Antibody Fv mutations against GreA

The target was transcription elongation factor GreA, from the Terrabacteria group.

Target sequence: MKEKQQHLTLEGIKKFQDELEFLTQVKMEEIKEKLQEARAQGDLSENAEYDAAREEQAIVYERIQELQFILKNAVVIESDETSDIINIGSTVTYKNDESTEKETFKIVGSAEANPFDNKISNESPIAQALLGKRQGESVNVSTPKGIITVSIIEVQ

Starting Fv, with the heavy (HC) and light (LC) chains each numbered sequentially: VH: QVQLQESGPGLVKPSETLSLTCTVSGGSMSHSFYRFGWIRQPPGKGLEWIGSINYSGSSNYNPSLKSRVTISVDTSKNQFSLKMNSMTAADTAVYYCARAVSWYSSLFPFFWSRNRQYWGQGTLVTVSS VL: QSALTQPPSVSGAPGQRVAISCTGSSANIGAGYAVHWYQQLPRTAPKLLIYGNKNRRSGVPDRFSGSQSGTSASLVITGLQPEDEADYFCQSLDNSLKAVVFGTGTKVTVL

The two are predicted to dock like this:
């Protein structure tokens, strides 16, 4: 059965592998110790320490499952940091012709996209229009309200 | 059972500062994967995100409110708080606090958690002279 | 001018199907940020219903389903029940605003 591919740079894969190793080798062992210590307090009708540790265990386990899915389905995208051609991992500054403001974001795989880190998914419409383009180009992007033109100011 | 409870004044005069506190019980605040947020809802209207913070003080704010909002956290008291300056009648709303799990991955952004998102009951804040 | 727009209301008889649209833009749903859905019963806090576009929260009946395509998302309720009468909100992230954004809300009425 084919799962959705997770496009990652080598840097992104290493970051997720390191996180997975930390969660499985360190964090889950800490939680196991917390559970054992909470049980040693006896059978209280409301054991807040035990409940908190159980919730932490569930949260960490869910993250471990997510990382395992991402890494199992990872497809490596080579990054060429000297290229002015937009690819996954590129940081792009562009200007919408309808606005005087510039916007900057990094194009990443869906697993890494986060607006608070200025990261958008490579599967997004704006990213799809920009991939393969270079600094100085203007690109038309289809939107529900019509076609807009964006000018690529800088690629890093 | 994790529970969140808002506390603070229900009435604020125009131009004054709103101060609300959210107390978290039945759970810990001291993990990097928790985000603590404030959301408001004017009567009969939709939800507006105010901002969020983690236990170490790293915060994000709604840019339309950022100039007059401060969110802070005190893990020793299991509390986080909201201060909003220069209150007007437009700020009359039910104010909710919430805790969610947020990881690096964007597949499940802020407020995602299969069963780990908790909201307070909300507190009505009226801005009136 | 809301970042996510929903119809103000939809209605259906018990057992029928209703659908609630959530229309976004290239800055939010179209940037690849997931859509979440909340149910809000009268005078209560919102409760997470669907997360990550299509995943039901534990305890949510399978008559609730979510989907996402392009810059829009949809919540579908099949086999409508009287207890489904509530307000429903979509929620995502917005890269232009650097913010969490909620939809305008939809009141579901069971006839």
């Amino acid at each position: 059965m084919k799962e959705k591919q997770q496009h990652l740079t080598l840097e992104g894969i290493k970051k997720f592998q390191d996180e997975l190793e930390f969660l499985t080798q360190v964090k889950m062992e800490e939680i196991k110790e917390k559970l054992q210590e909470a049980r040693a307090q006896g059978d209280l009708s409301e054991n807040a320490e035990y409940d908190a540790a159980r919730e932490e265990q569930a949260i960490v386990y869910e993250r471990i499952q997510e990382l395992q899915f991402i890494l199992k389905n990872a497809v490596v995208i080579e990054s060429d940091e000297t290229s002015d051609i937009i690819n996954i991992g590129s940081t792009v500054t562009y200007k919408n012709d309808e606005s005087t403001e510039k916007e900057t974001f990094k194009i990443v795989g869906s697993a890494e996209a986060n607006p608070f880190d200025n990261k958008i998914s490579n599967e997004s419409p704006i990213a799809q229009a920009l991939l393969g383009k270079r600094q100085g180009e203007s690109v038309n992007v289809s939107t529900p309200k019509g076609i807009i033109t964006v000018s690529i100011i800088e690629v890093q | 059972q994790v529970q969140l409870q808002e506390s603070g004044p229900g009435l604020v005069k125009p131009s004054e500062t709103l101060s609300l506190t959210c107390t978290v019980s039945g759970g810990s605040m001291s993990h990097s994967f928790y985000r603590f947020g404030w959301i408001r809802q004017p009567p009969g209207k939709g939800l507006e995100w105010i901002g969020s913070i983690n236990y170490s003080g790293s915060s994000n704010y709604n840019p339309s409110l950022k100039s007059r909002v401060t969110i802070s956290v005190d893990t020793s008291k299991n509390q986080f708080s909201l201060k909003m300056n220069s209150m007007t009648a437009a700020d009359t709303a039910v104010y909710y606090c919430a805790r969610a799990v947020s990881w690096y991955s964007s597949l499940f952004p802020f407020f995602w958690s299969r069963n780990r998102q908790y909201w307070g009951q909300g507190t009505l804040v009226t801005v009136s002279s | 001018q809301s970042a996510l727009t929903q119809p103000p209301s939809v209605s259906g008889a018990p057992g029928q199907r209703v659908a609630i649209s959530c229309t976004g833009s290239s800055a939010n749903i179209g940037a690849g940020y997931a859509v979440h859905w909340y149910q809000q019963l009268p005078r209560t806090a919102p409760k997470l219903l669907i997360y990550g576009n299509k995943n039901r929260r534990s305890g949510v009946p399978d008559r609730f389903s979510g989907s996402q395509s392009g810059t829009s998302a949809s919540l579908v309720i099949t086999g409508l029940q009287p207890e489904d009468e509530a307000d429903y909100f979509c929620q995502s992230l917005d890269n232009s605003l650097k913010a969490v954004v909620f939809g305008t809300g939809t009141k579901v009425t069971v006839l």

All structures and binding effects here are a prediction model's presumably sensible estimates, and none was measured.

Round 1. LC Tyr33Phe + LC Leu93His changed CDR-L1 and CDR-L3 residues that both lay against GreA Pro115. The tyrosine also touched GreA Ala113 and Asn114 and hydrogen-bonded to the Lys119 backbone. The variant underperformed the starting design in silico and was dropped. It could not be placed reliably. A polar histidine beside the proline or the missing hydroxyl may have contributed.

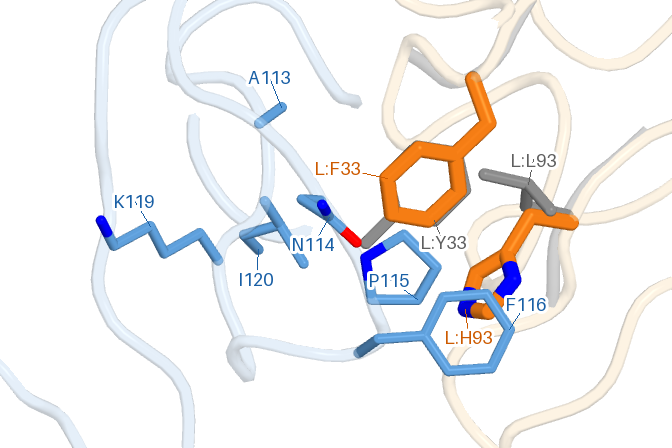
LC Tyr33Phe + LC Leu93His overlaid on the earlier pose, with old side chains gray, new ones orange and GreA residues, including Pro115 and Lys119, blue. These views use one predicted model apiece and draw its polar contacts as dashes; some don't hold up in repeat predictions, and the text doesn't count them.

Round 2. HC Arg99Tyr + HC Tyr104Asp altered CDR-H3, where the arginine formed a salt bridge with GreA Glu55 and the tyrosine grazed Arg63 and Asn114. Predicted performance held level, so the working design stayed. The new tyrosine only brushed GreA Ile59, while the aspartate and LC Lys98 met GreA Phe116, perhaps offsetting the lost salt bridge.

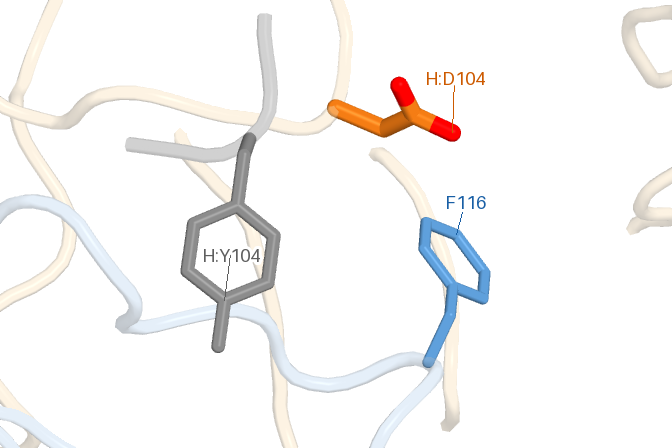
HC Tyr104Asp beside GreA Phe116, with the old binder overlaid on the new pose.

Round 3. HC Phe108Tyr + HC Arg114Ser replaced a CDR-H3 ring resting on GreA Glu66 and an arginine just reaching Glu62. The pair roughly tied with the working design in silico and was not kept. The tyrosine lay against GreA Phe116 and the serine had no lasting partner, suggesting an even trade of contacts.

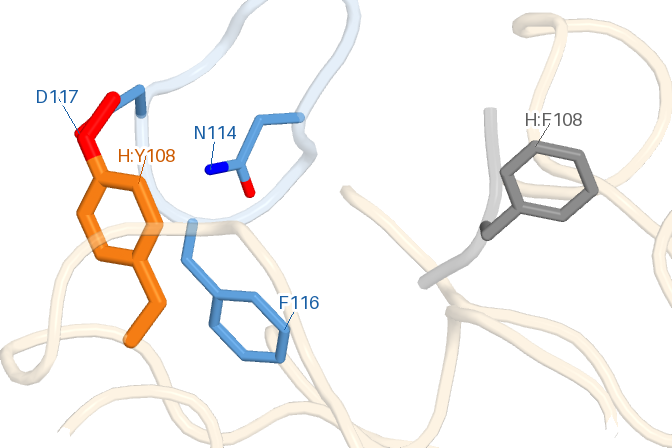
HC Phe108Tyr in the new pose, with GreA Asn114, Phe116 and Asp117.

Round 4. HC Trp103Gln + HC Ser105Arg changed a CDR-H3 tryptophan lying across GreA Ile59 and Arg63 and a serine skimming Glu66 and Ala111. In silico, the variant underperformed, and it was discarded. No dependable pose emerged. Glutamine may have covered the helix less well than the broad indole, or arginine may have crowded the serine's space.

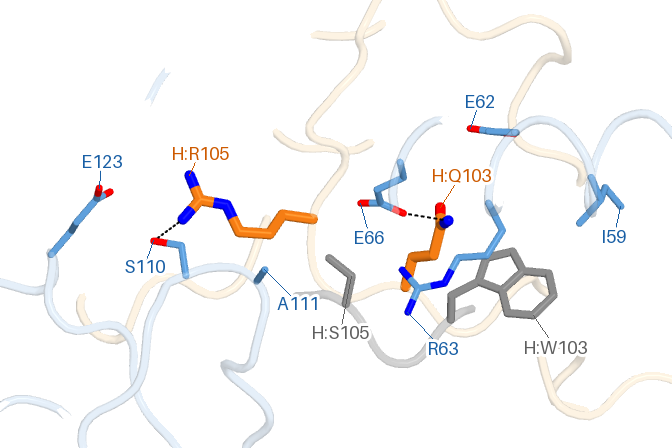
HC Trp103Gln + HC Ser105Arg near GreA Ile59, Arg63, Glu66 and Ala111.

Round 5. HC Ser105Arg + HC Arg116Phe paired the same serine mutation with replacement of a CDR-H3 arginine that leaned on GreA Ile59. This combination underperformed by a wide margin in silico and was dropped. Its placement was uncertain. The repeat cast suspicion on a long, positive side chain near GreA Arg63, although HC Ser105Arg was never tested alone.

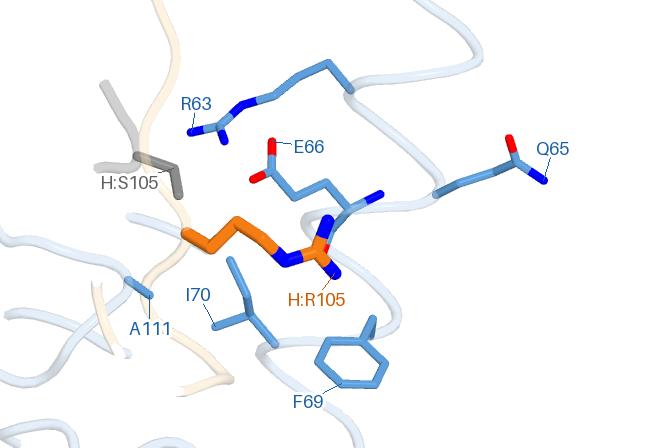
HC Ser105Arg overlaid on the earlier pose, near GreA Arg63, Glu66 and Ala111.

Round 6. HC Ser106Asp + LC Asn95Tyr + LC Ser96Leu involved both CDR3 loops. The HC serine had no stable contact, the asparagine touched GreA Pro115 and Ile120, and the LC serine hydrogen-bonded to GreA Glu103. The variant outperformed in silico and became the working design. The tyrosine kept the asparagine's contacts, reached GreA Phe105 and hydrogen-bonded to Tyr94. The leucine rested on GreA Glu103, and the aspartate stayed unengaged. Fuller coverage of a hydrophobic patch plausibly helped, though no mutation was isolated.

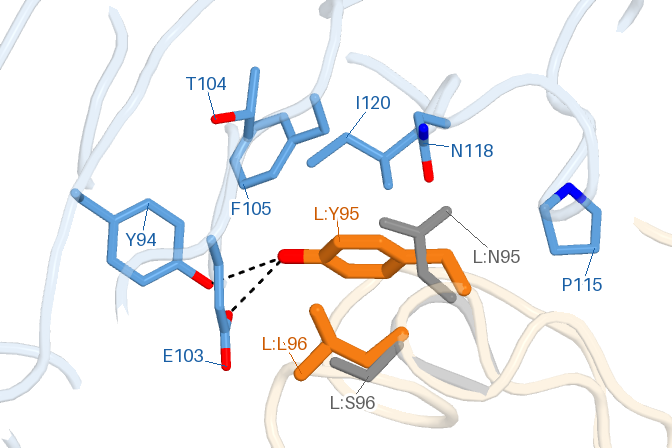
LC Asn95Tyr + LC Ser96Leu in the new pose, with GreA Tyr94, Glu103, Phe105, Pro115 and Ile120.

Round 7. HC Gly27Glu + LC Tyr33His changed a CDR-H1 glycine grazing GreA Ala52 and the tyrosine that contacted Asn114, Pro115 and the Lys119 backbone. The result was on par in silico and was not adopted. The pose shifted, with the glutamate brushing the helix and the histidine holding only GreA Pro115. New contacts, including a salt bridge from HC Arg116 to GreA Glu55, may have compensated.

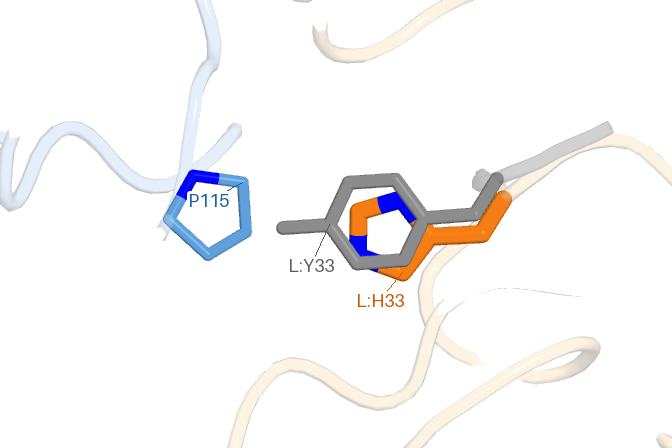
LC Tyr33His beside GreA Pro115 in the new pose.

Round 8. HC His31Ser + HC Tyr34Ser + LC Tyr33Asn replaced rings in both CDR1 loops. The histidine contacted GreA Lys27 and Glu56, the HC tyrosine covered GreA Ile59, and the LC tyrosine held the GreA Pro115 loop. The variant underperformed severely in silico and was set aside. It gave no trustworthy pose. Small polar side chains probably left too little packing across both surfaces.

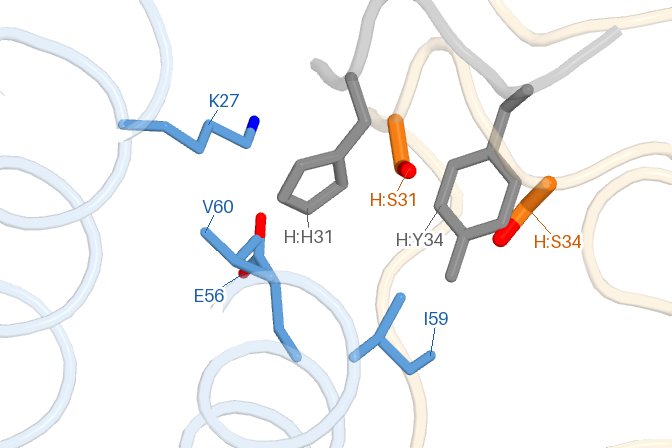
HC His31Ser + HC Tyr34Ser near GreA Lys27, Glu56, Ile59 and Val60.

Round 9. HC Phe111His + LC Lys98Leu altered a CDR-H3 ring against GreA Glu66 and Phe69 and a CDR-L3 lysine against GreA Phe116. The pair underperformed in silico, leaving the working design unchanged. The leucine retained its contact, but the histidine only grazed GreA Glu66, and LC Tyr95 lost GreA Phe105. Looser packing in both chains was a possible cause.

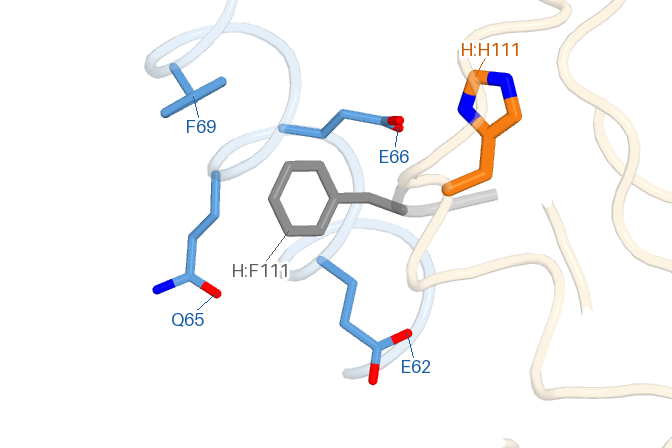
HC Phe111His near GreA Glu62, Gln65, Glu66 and Phe69.

Round 10. HC Phe108Gly + LC Ser26Tyr changed a CDR-H3 ring, by then touching GreA Gln6, Glu66, Phe69 and Ile70, and a CDR-L1 serine that scarcely reached GreA Ile126. In silico, the variant far outperformed the working design and replaced it. In a shifted pose, the tyrosine settled among GreA Tyr94, Ile126, Val141 and Thr143, its backbone hydrogen-bonding to that of Ser142. The glycine had no lasting contact, while HC His31 gained a hydrogen bond to GreA Lys27 and HC Trp103 reached GreA Leu23. Filling a largely nonpolar site probably helped, but removing the HC ring may also have let the Fv reseat.

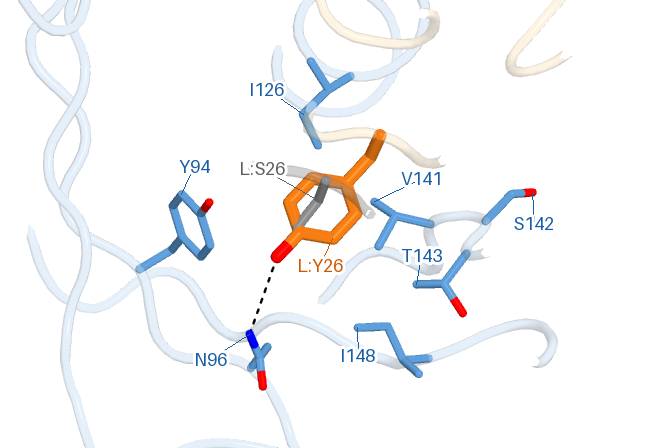
LC Ser26Tyr with GreA Tyr94, Ile126, Val141, Ser142 and Thr143.

Round 11. HC Ser56Arg + HC Asp106Ser + LC Ala99Trp changed unengaged residues in CDR-H2 and CDR-H3 and a CDR-L3 alanine brushing GreA Phe116. The set underperformed in silico and was not carried forward. Neither new HC residue engaged the target, and the tryptophan likewise only brushed GreA Phe116. Contacts came and went elsewhere without clearly explaining the result.

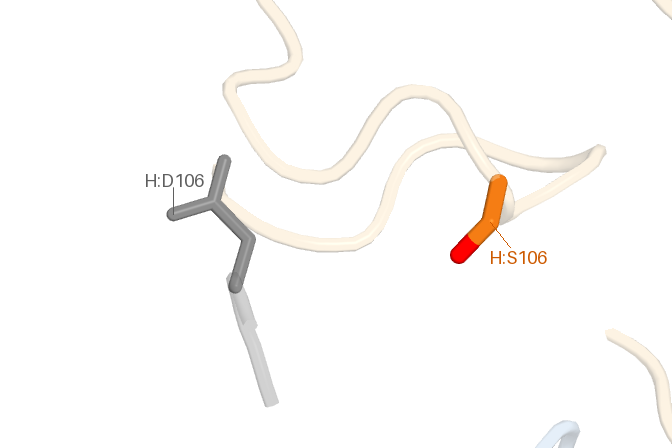
HC Asp106Ser in the new pose, with no GreA residue near enough to draw.

Round 12. HC His31Ser + LC Tyr26Ser + LC Tyr95Leu replaced the histidine bonded to GreA Lys27 and Glu56 and the tyrosines at the GreA Ile126 and Phe105 patches. Underperforming in silico, the variant was dropped. HC Ser31 kept only the bond to GreA Glu56, and LC Ser26 hardly touched its site, while LC Leu95 still covered GreA Phe105 and Pro115. Emptying the site around GreA Ile126 seemed the likeliest cost.

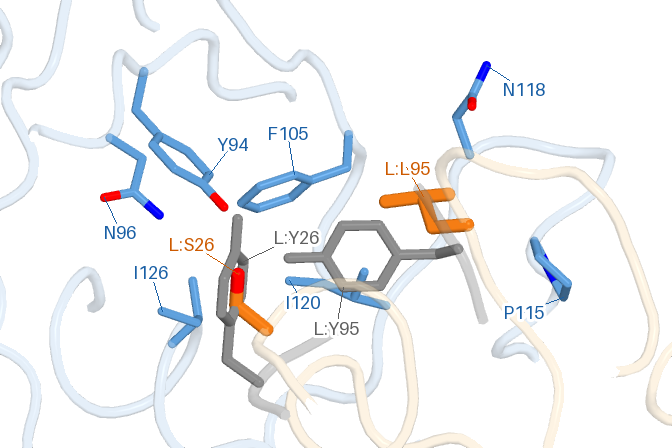
LC Tyr95Leu + LC Tyr26Ser near GreA Tyr94, Phe105, Pro115 and Ile126.

Round 13. HC Val101Tyr + HC Leu107Tyr + LC Lys98Trp put aromatic rings into the CDR3 loops. The valine touched GreA Ile59, the leucine lay along Ala113 to Pro115, and the lysine met Phe116 and hydrogen-bonded to Asn118. The variant underperformed heavily in silico and was discarded. No reliable complex was predicted, perhaps because these already engaged positions lacked room for larger side chains.

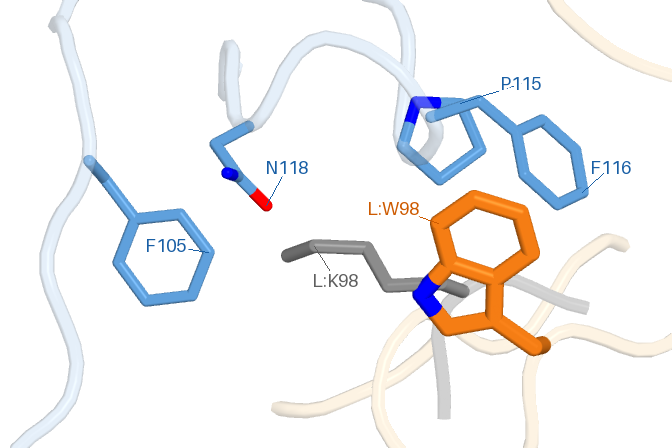
LC Lys98Trp near GreA Phe105, Pro115, Phe116 and Asn118.

Round 14. LC Tyr95Leu + LC Ala99Trp combined CDR-L3 mutations from rounds 12 and 11. The tyrosine contacted GreA Tyr94, Phe105, Pro115 and Ile120, and the alanine skimmed Phe116. Together they outperformed in silico, giving a new working design. The leucine gave up the hydrogen bond to GreA Tyr94 but kept the packing and added Asn118, and the tryptophan now lay against Phe116. A closer nonpolar fit around this loop was the likely benefit, suggesting that the earlier losses depended on the accompanying mutations.

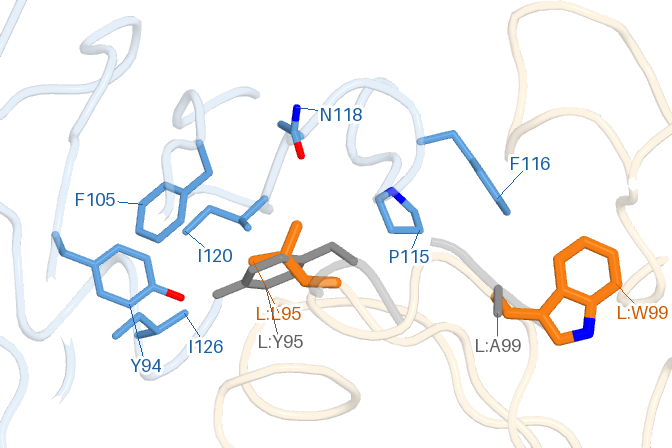
LC Tyr95Leu + LC Ala99Trp with GreA Phe105, Pro115, Phe116, Asn118 and Ile120.

Round 15. HC Phe110Met + HC Arg114Trp + LC Leu95Gln changed an unengaged CDR-H3 ring, an arginine salt-bridged to GreA Glu66 though close to Arg63, and the leucine on the GreA Phe105 patch. The variant underperformed sharply in silico and was not kept. The methionine reached GreA Phe116, but the tryptophan found no steady partner. The glutamine hydrogen-bonded to GreA Asn118 while losing Phe105 and Ile120. Lost hydrophobic packing and the missing salt bridge may both have mattered.

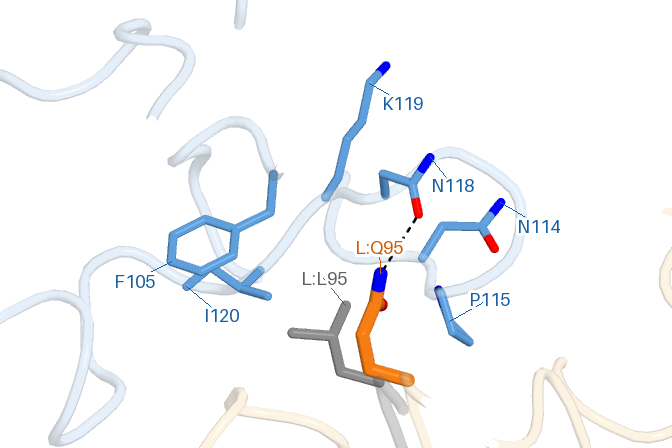
LC Leu95Gln near GreA Phe105, Pro115, Asn118 and Ile120.

The best design came from round 14 and far outperformed the start in silico, with a confidently predicted interface. It carried HC Ser106Asp + HC Phe108Gly + LC Ser26Tyr + LC Asn95Leu + LC Ser96Leu + LC Ala99Trp.

Final sequence: VH: QVQLQESGPGLVKPSETLSLTCTVSGGSMSHSFYRFGWIRQPPGKGLEWIGSINYSGSSNYNPSLKSRVTISVDTSKNQFSLKMNSMTAADTAVYYCARAVSWYSDLGPFFWSRNRQYWGQGTLVTVSS VL: QSALTQPPSVSGAPGQRVAISCTGSYANIGAGYAVHWYQQLPRTAPKLLIYGNKNRRSGVPDRFSGSQSGTSASLVITGLQPEDEADYFCQSLDLLLKWVVFGTGTKVTVL

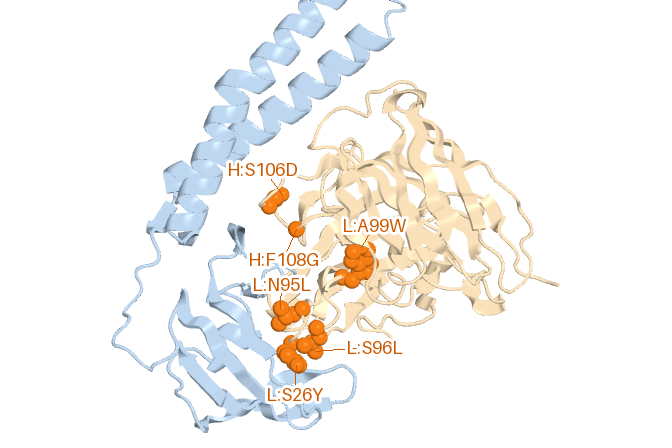
The whole final complex, with GreA pale blue, the Fv pale orange and side chains that differ from the start as orange spheres.

Overall, the predictions favored a light chain that covered GreA's nonpolar patches. That meant tyrosine at LC 26 against GreA Tyr94, Ile126 and Val141, and a hydrophobic residue at LC 95 against GreA Phe105, Pro115 and Ile120. Leucine did best there, paired with LC Trp99 on GreA Phe116. LC Tyr33 and Leu93 held GreA Pro115, LC Lys98 hydrogen-bonded to the same loop, and CDR-L1 added backbone hydrogen bonds.

On the helical face, the favored design surrounded GreA Ile59 with HC Phe33, Tyr34, Val101 and Trp103. Polar and positive side chains met the acids nearby, with HC His31, Arg99, Arg116 and Arg114 at GreA Glu56, Glu55, Glu62 and Glu66 respectively, although HC Arg99 was replaceable in one combination. HC 108 needed no side chain alongside LC Tyr26.

The predictions disfavored combinations that swapped contacting rings for serine, asparagine or glutamine, made LC 93 or 95 more polar than leucine while offering little packing, placed arginine at HC 105, replaced LC Lys98 with a hydrophobic residue, or enlarged several packed positions at once. Every round changed several residues, so each single-position preference remains an inference.